Shaping a nanobody against a putative pre-16S rRNA nuclease

This site on the putative pre-16S rRNA nuclease poses a mixed chemical problem. Its helices display nonpolar side chains among glutamines and acidic residues, while a nearby loop and strand offer backbone groups for hydrogen bonding. A binder has to cover the oily surface without stranding polar groups away from water.

The target sequence is: MRKIALDVGDKTIGVAVSDELLLTANGITTISRVGIRKDAGKIMDYIKEYNCDTVVIGLPKKLDGTDSIQTEKVYEFKTMLENKLRSSGMADIAVVFQDERLTTVMAERILIEADLSRKKRKDVIDKQAAVLILQGYLDKLAFERKQQN

The starting nanobody is: QVQLVESGGGLVQAGGSLRLSCAVSGRTFGNNNMGWFRQAPGKEREFVATIIGILDITLYADSVKGRFTISRDTAKNMVFLQMNSLKIEDTALYYCAVSPGGGFYGFLSAEGYNYWGQGTQVTVSS

In silico complex, binder last:
């Protein structure tokens, strides 16, 4: 079964989905937000369409590990989605957080090596945020599988 | 089954140009890393160029930077290497490679790739 990742922002939600082998994250769409309840409904449609068993929500903590104002809004969205999943008979779908900091730092280093300007680096990272969240989660799962033999 | 087939190699005079192609079949690769490596006789396989799929950016070995350009056509599932200003030391068997997934680890070394072609020979004469 696939994994789906969300980059929850004020105006948009970035959406990415994995392959069935859990190797590669792919961008699907960017949703224009219209209201938390309706937004969660759209996410449930993607969960069903792609047959996902896990929702991965990016957690935009500050570099020192403290929460931001945006982090609180992300907690609110997670709670709404979990409530909607439960009420719709989809309570077995896991909703988890993924810390964005490590994958973002690694992507930034690669983009600096490629000589992109600060403006272009920000544009790339912002555009690919949901994909980066999901790929970081998939990499974590792959590392955990190697540890288990 | 995944297959990678390189073409476009040959004999060329120093200062000349060649364009290598790599056709990838058996599976669609979207955000995988796709790269070129080369191996001269008696040496280990060395990194030439890669596309980091998720970021859609290119990286090059210092020895080829400014002379070689890697590109891809995702619709045709193909990777290309444009080689300009060729030098005698560019003589090698050139391999196309694709990573197993979209991860950011090992993309500058052969260990980060698990799908390989048979190679195409590039020979640069003086």
């Amino acid at each position: 079964m696939r994994k789906i990742a969300l980059d929850v922002g004020d105006k948009t939600i970035g959406v990415a989905v994995s392959d069935e082998l859990l190797l590669t994250a792919n961008g699907i769409t960017t949703i224009s937000r219209v209201g938390i309840r309706k937004d969660a409904g759209k996410i449930m449609d993607y969960i069903k369409e792609y047959n996902c068993d896990t929702v991965v929500i990016g957690l935009p903590k500050k570099l020192d590990g403290t929460d931001s104002i945006q982090t609180e809004k992300v907690y609110e969205f997670k709670t709404m989605l979990e409530n909607k999943l439960r009420s719709s008979g989809m309570a077995d779908i896991a909703v988890v957080f993924q810390d964005e900091r490590l994958t973002t730092v690694m992507a930034e280093r690669i983009l600096i090596e490629a000589d992109l300007s600060r403006k272009k680096r920000k544009d790339v990272i912002d555009k690919q945020a949901a994909v980066l969240i999901l790929q970081g989660y998939l990499d974590k799962l792959a590392f955990e599988r190697k540890q288990q033999n | 089954q995944v297959q990678l087939v390189e073409s476009g190699g040959g004999l060329v005079q120093a200062g000349g140009s060649l364009r290598l192609s790599c056709a990838v079949s058996g599976r669609t690769f979207g955000n995988n890393n796709m790269g070129w490596f080369r191996q001269a006789p008696g040496k280990e396989r060395e990194f030439v160029a890669t596309i980091i799929g998720i970021l859609d950016i290119t990286l090059y070995a210092d020895s080829v930077k400014g002379r070689f350009t890697i590109s891809r056509d995702t619709a045709k599932n193909m990777v290309f290497l444009q080689m300009n200003s060729l030098k005698i030391e560019d003589t090698a068997l050139y391999y196309c490679a694709v990573s197993p997934g979209g991860g950011f680890y090992g993309f500058l070394s052969a260990e980060g790739y698990n799908y390989w072609g048979q190679g195409t020979q590039v020979t640069v004469s003086s």

Residues are numbered sequentially along each chain, not by an antibody scheme, and belong to the binder unless marked as the target's. All structures and binding effects here are computed rather than measured, and may be mistaken.

At the start, I54, L55, I57 and L59 in CDR2 and F104, Y105 and F107 in CDR3 lie against the target's helices. In CDR1, R27 forms a salt bridge with target D19 and N31 hydrogen-bonds to the backbone of target A25, while G102 in CDR3 bonds to the backbone of target L23. Each step makes swaps in the template, the best design so far.

1. In predicted binding, is P100R/N114G an improvement or a regression over the starting design? An improvement, and it becomes the template. In CDR3, P100 only grazes target L23, and arginine grazes target L23 and T24. Position 114 has no lasting contact either way, and Y105 loses its contact with target M106. These contacts do not explain the gain, and neither swap can be credited alone.

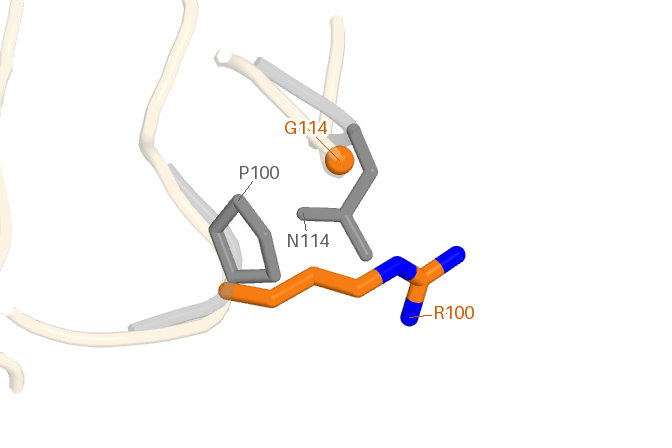
P100R/N114G, with old side chains gray and new ones orange; target residues, blue in the close-ups, are too distant to appear here. In every panel, a dashed line is a polar contact in that particular model; the text counts only contacts that most of the models share.

2. Is binding to the target predicted to be enhanced by I57K/G103Y? No, greatly diminished. I57 sits among the nonpolar target residues I110, L111, A114 and L116, while G103 lightly meets target Q135 and D139. The variant cannot be placed reliably, so its contacts are unknown. A charge in that oily patch, a bulky ring in place of glycine, or both could be responsible.

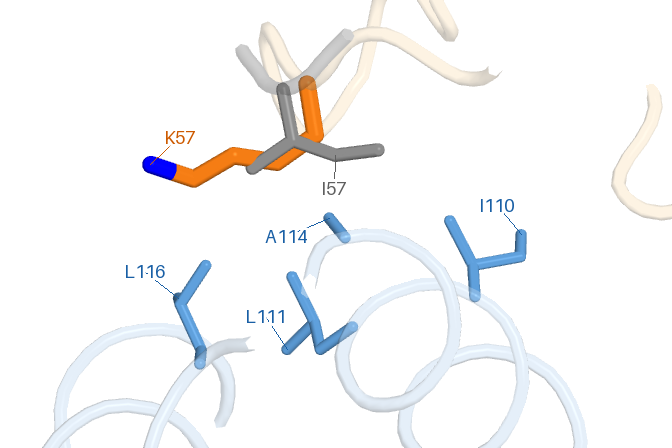
I57K beside target I110, L111, A114 and L116.

3. True or false: F104D is expected to cost the binder some of its binding. True, predicted binding is lost. The F104 ring nestles against target M106, A107, I110 and L132, whereas aspartate finds no stable partner. The binder shifts, gaining hydrogen bonds to target Q128 and Q135 but losing several nonpolar CDR2 contacts. A small, charged side chain probably cannot replace the ring on this hydrophobic surface.

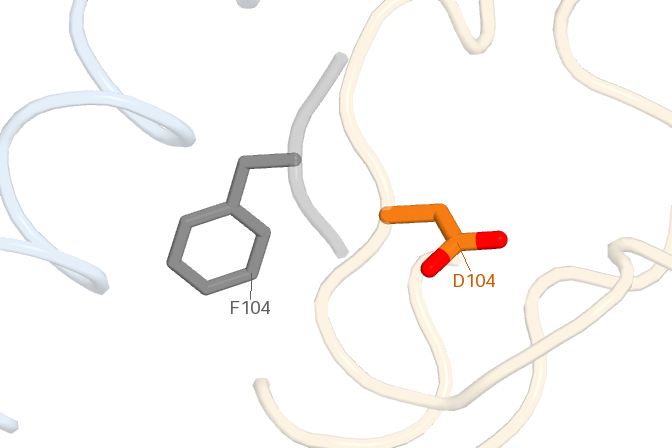
F104D, with the old binder laid onto the new pose and no target residue near enough to draw.

4. Is T58V/G102Y an improvement or a regression over the template in modelled binding? A large regression. Valine loses the faint contact of T58 with target A114. Tyrosine gives up the backbone hydrogen bond of G102 to target L23, instead lying against target Q135 and D139 and bonding to the latter. The binder shifts, and I57 leaves target I110 and A114. The new contacts apparently fail to repay those lost.

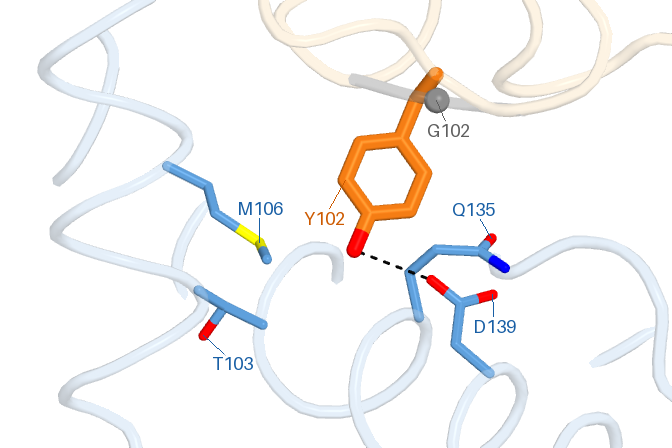
G102Y near target T103, M106, Q135 and D139, with the old binder laid onto the new pose.

5. Is predicted binding enhanced by F29S/N32Q? Yes, enhanced, and both swaps join the template. In CDR1, F29 has no lasting contact, but serine hydrogen-bonds to target N26. Glutamine at 32 brushes target T24 much as asparagine does, and I54 gains a backbone hydrogen bond to target Q128. A small hydroxyl side chain plausibly suits this polar edge, although the two swaps are not tested apart.

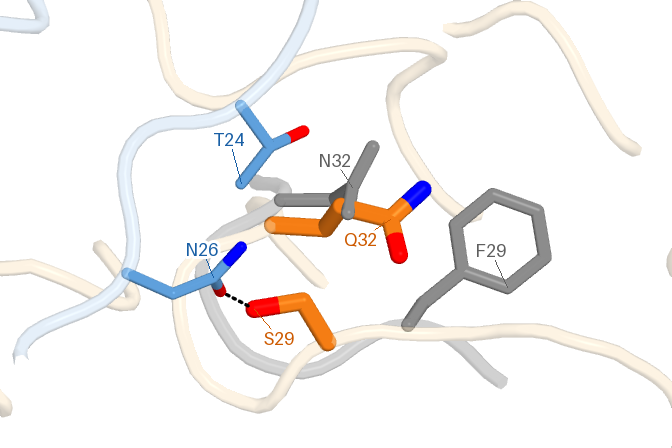
F29S/N32Q beside target T24 and N26.

6. True or false: G101K/F107R would weaken the modelled binding. False; it is retained at about the same level, and the template stays unchanged. Lysine rests against target L23, which G101 only skims, and arginine keeps the contact of F107 with target I110. S29 and Q32 also settle against target T24. The long carbon stems of lysine and arginine may supply nonpolar contact while their charges stay in water.

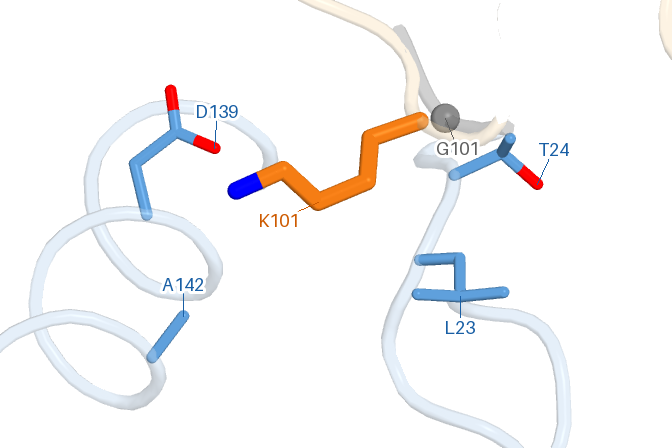
G101K with target L23, T24, D139 and A142.

7. For computed binding, is S29G/T58L an improvement or a regression? A large regression. Glycine removes the hydroxyl that bonds to target N26, and the I54 backbone bond to target Q128 also disappears. Leucine at 58, like threonine, hardly reaches target A114. The lost hydrogen bonds are a plausible cause, though replacing T58 could also disturb CDR2.

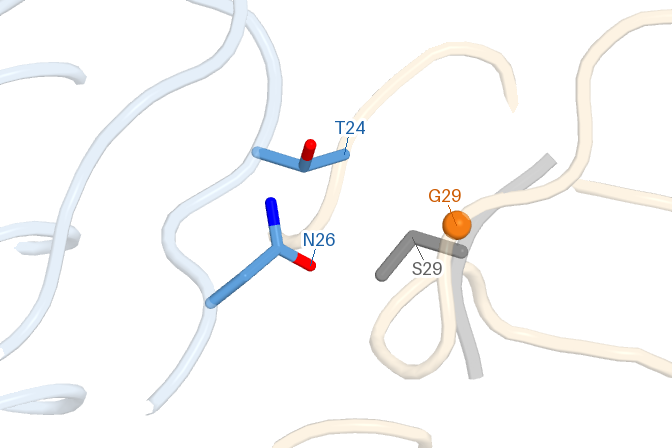
S29G next to target T24 and N26.

8. Is binding expected to be enhanced by Q32L/L59G? No, diminished. Leucine at 32 sits more closely against target T24 than glutamine does, but glycine loses the contacts of L59 with target E113 and A114. S29 switches its hydrogen bond from target N26 to T24, I54 loses its bond to target Q128, and L55 leaves target A107. The losses in CDR2 seem to outweigh the closer fit in CDR1.

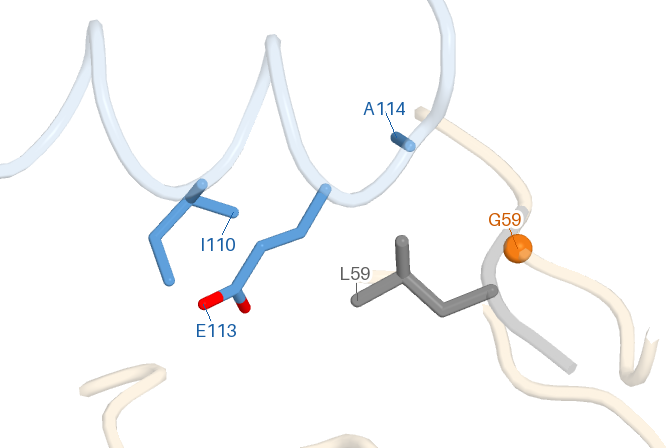
L59G with target I110, E113 and A114.

9. True or false: G102Q/G103T is predicted to cost the binder some of its hold. True, and the loss is large. Glutamine forfeits the backbone bond to target L23 and merely grazes target D139, while threonine loses the light contacts of G103 with target Q135 and D139. I57 also lifts away from target A114 and L116. This stretch of CDR3 may need the small size or backbone freedom of glycine.

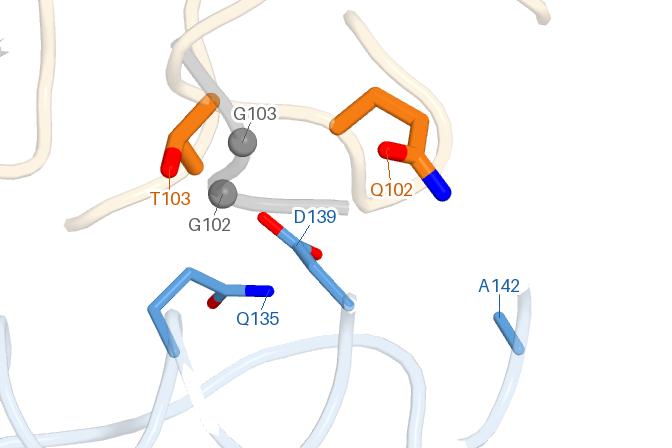
G102Q/G103T near target Q135, D139 and A142, with the old binder laid onto the new pose.

10. In terms of predicted binding, is I57V an improvement or a regression over the template? An improvement, and the swap is carried forward. Valine, one carbon smaller, gives up target I110 but still fits against target L111, A114 and L116. Elsewhere, S29 and Q32 close in on target T24. The shorter side chain may let the binder seat more comfortably while keeping this patch nonpolar.

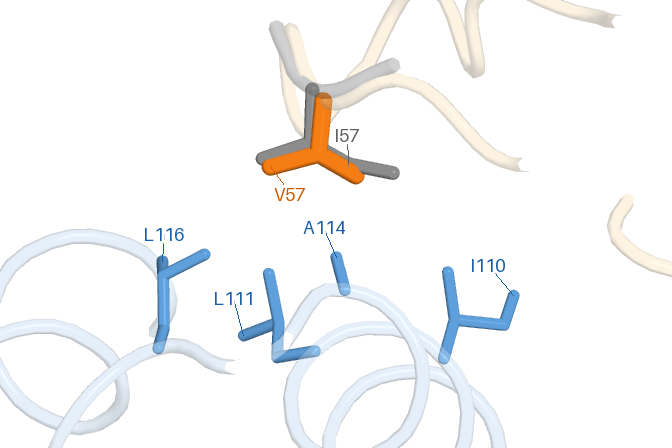
I57V beside target I110, L111, A114 and L116.

11. Is modelled binding enhanced by R100L/G103P? No, sharply diminished. Leucine still brushes target L23 but, unlike arginine, misses target T24, from which Q32 also withdraws. Proline skims target Q135 and D139 just as glycine does. Such small contact changes do not explain the result; proline may strain the loop, or the arginine may matter indirectly.

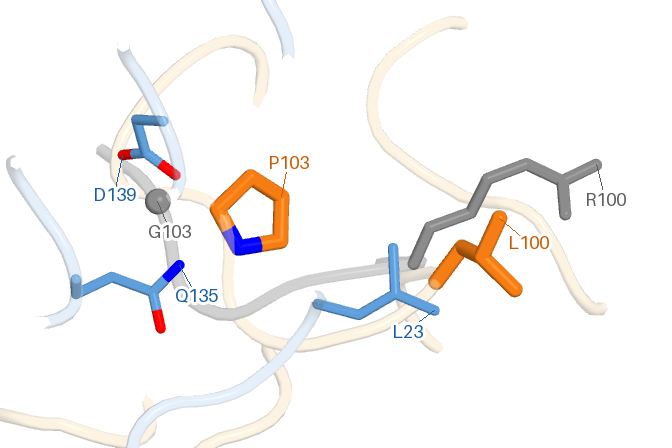
R100L/G103P with target L23, Q135 and D139.

12. True or false: T58W/L59N would cost some computed binding. True, a great deal. Tryptophan, for all its size, only grazes target A114, as T58 does. Asparagine trades the snug fit of L59 against target E113 and A114 for a hydrogen bond to that glutamate, and the template's salt bridge between framework K65 and target E113 disappears. The new bond is probably poor compensation, though the tryptophan may share the blame.

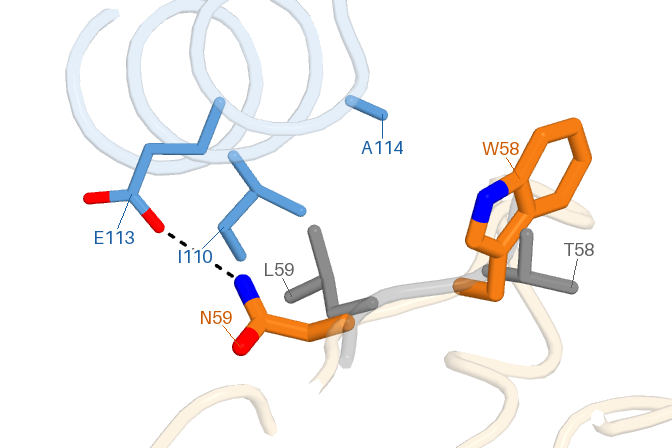
T58W/L59N near target I110, E113 and A114.

13. Is N31Y/L59V an improvement or a regression in expected binding? A large regression. Tyrosine replaces the N31 bond to the backbone of target A25 with one to that of target G27, and spreads over target N26, G27 and V131. Valine loses the close fit of L59 and only skims target I110 and E113. S29 and Q32 leave target T24, and I54 loses its bond to target Q128, suggesting that local gains can hide a poorer overall fit.

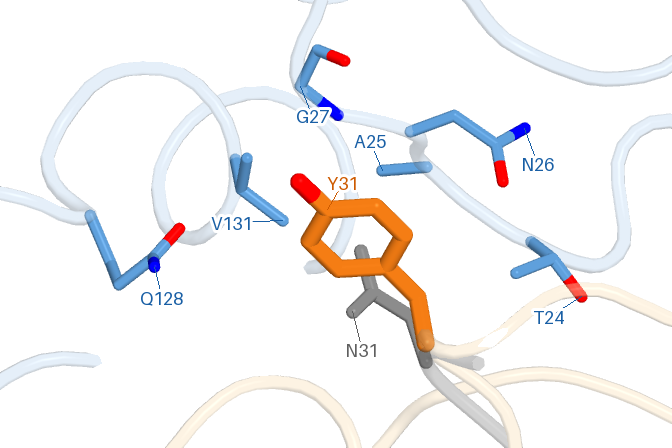
N31Y among target T24, A25, N26, G27, Q128 and V131.

14. Is binding predicted to be enhanced by L55P/G102D? No, greatly diminished. In the template, L55 is tucked among target A107, I110, L111 and V124, and G102 bonds to target L23. No trustworthy arrangement emerges for the variant. Proline would likely cover less of the nonpolar patch and constrain CDR2, while aspartate adds bulk and charge to CDR3.

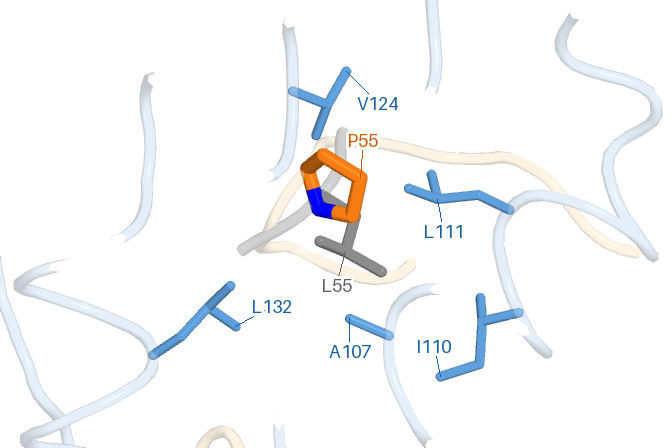
L55P with target A107, I110, L111, V124 and L132, the variant laid onto the earlier design's pose.

15. True or false: S29G/G102P would cost the binder some predicted binding. True, much is lost. Glycine keeps only a faint touch on target T24 and N26, without the serine's hydrogen bond. Proline, which lacks a backbone NH and restricts the loop, leans on target Q135 and loses the bond to target L23. Q32 leaves target T24, and the I54 bond to target Q128 goes too. Weakening two attachments to the same target segment probably explains the drop.

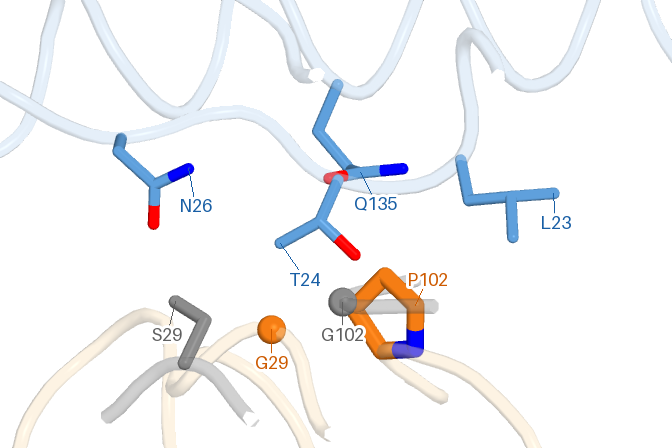
S29G/G102P with target L23, T24, N26 and Q135.

The best design is the template from step 10, carrying F29S/N32Q/I57V/P100R/N114G. It is predicted to bind far better than the start, with a confidently modelled interface.

Its sequence is: QVQLVESGGGLVQAGGSLRLSCAVSGRTSGNQNMGWFRQAPGKEREFVATIIGILDVTLYADSVKGRFTISRDTAKNMVFLQMNSLKIEDTALYYCAVSRGGGFYGFLSAEGYGYWGQGTQVTVSS

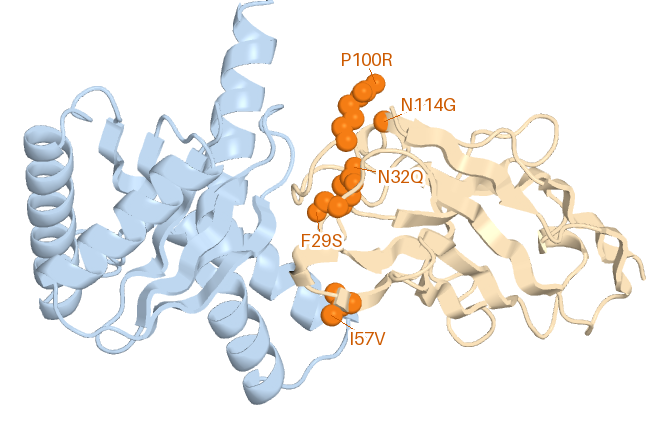
The final complex, with the target pale blue, the binder pale orange and side chains that differ from the start as orange spheres.

Against this target, the predictions favor a nonpolar core on the helices: I54, L55, V57 and the F104 ring, with L59 beside target E113 and A114 and K65 pairing with that glutamate. Single swaps support valine over isoleucine at 57 and phenylalanine over aspartate at 104. Along the target's loop and strand, the favored residues are small hydrogen-bonding ones, S29, N31 and G102, with Q32 against target T24.

The predictions argue against charge at 57 or 104, proline at 55 and shortening or polarizing the side chain at 59, whereas long cationic residues are tolerated together at 101 and 107. Every variant that replaces T58, G102 or G103 fares far worse, but each carries two swaps, so keeping those residues is a reasonable precaution rather than a demonstrated requirement.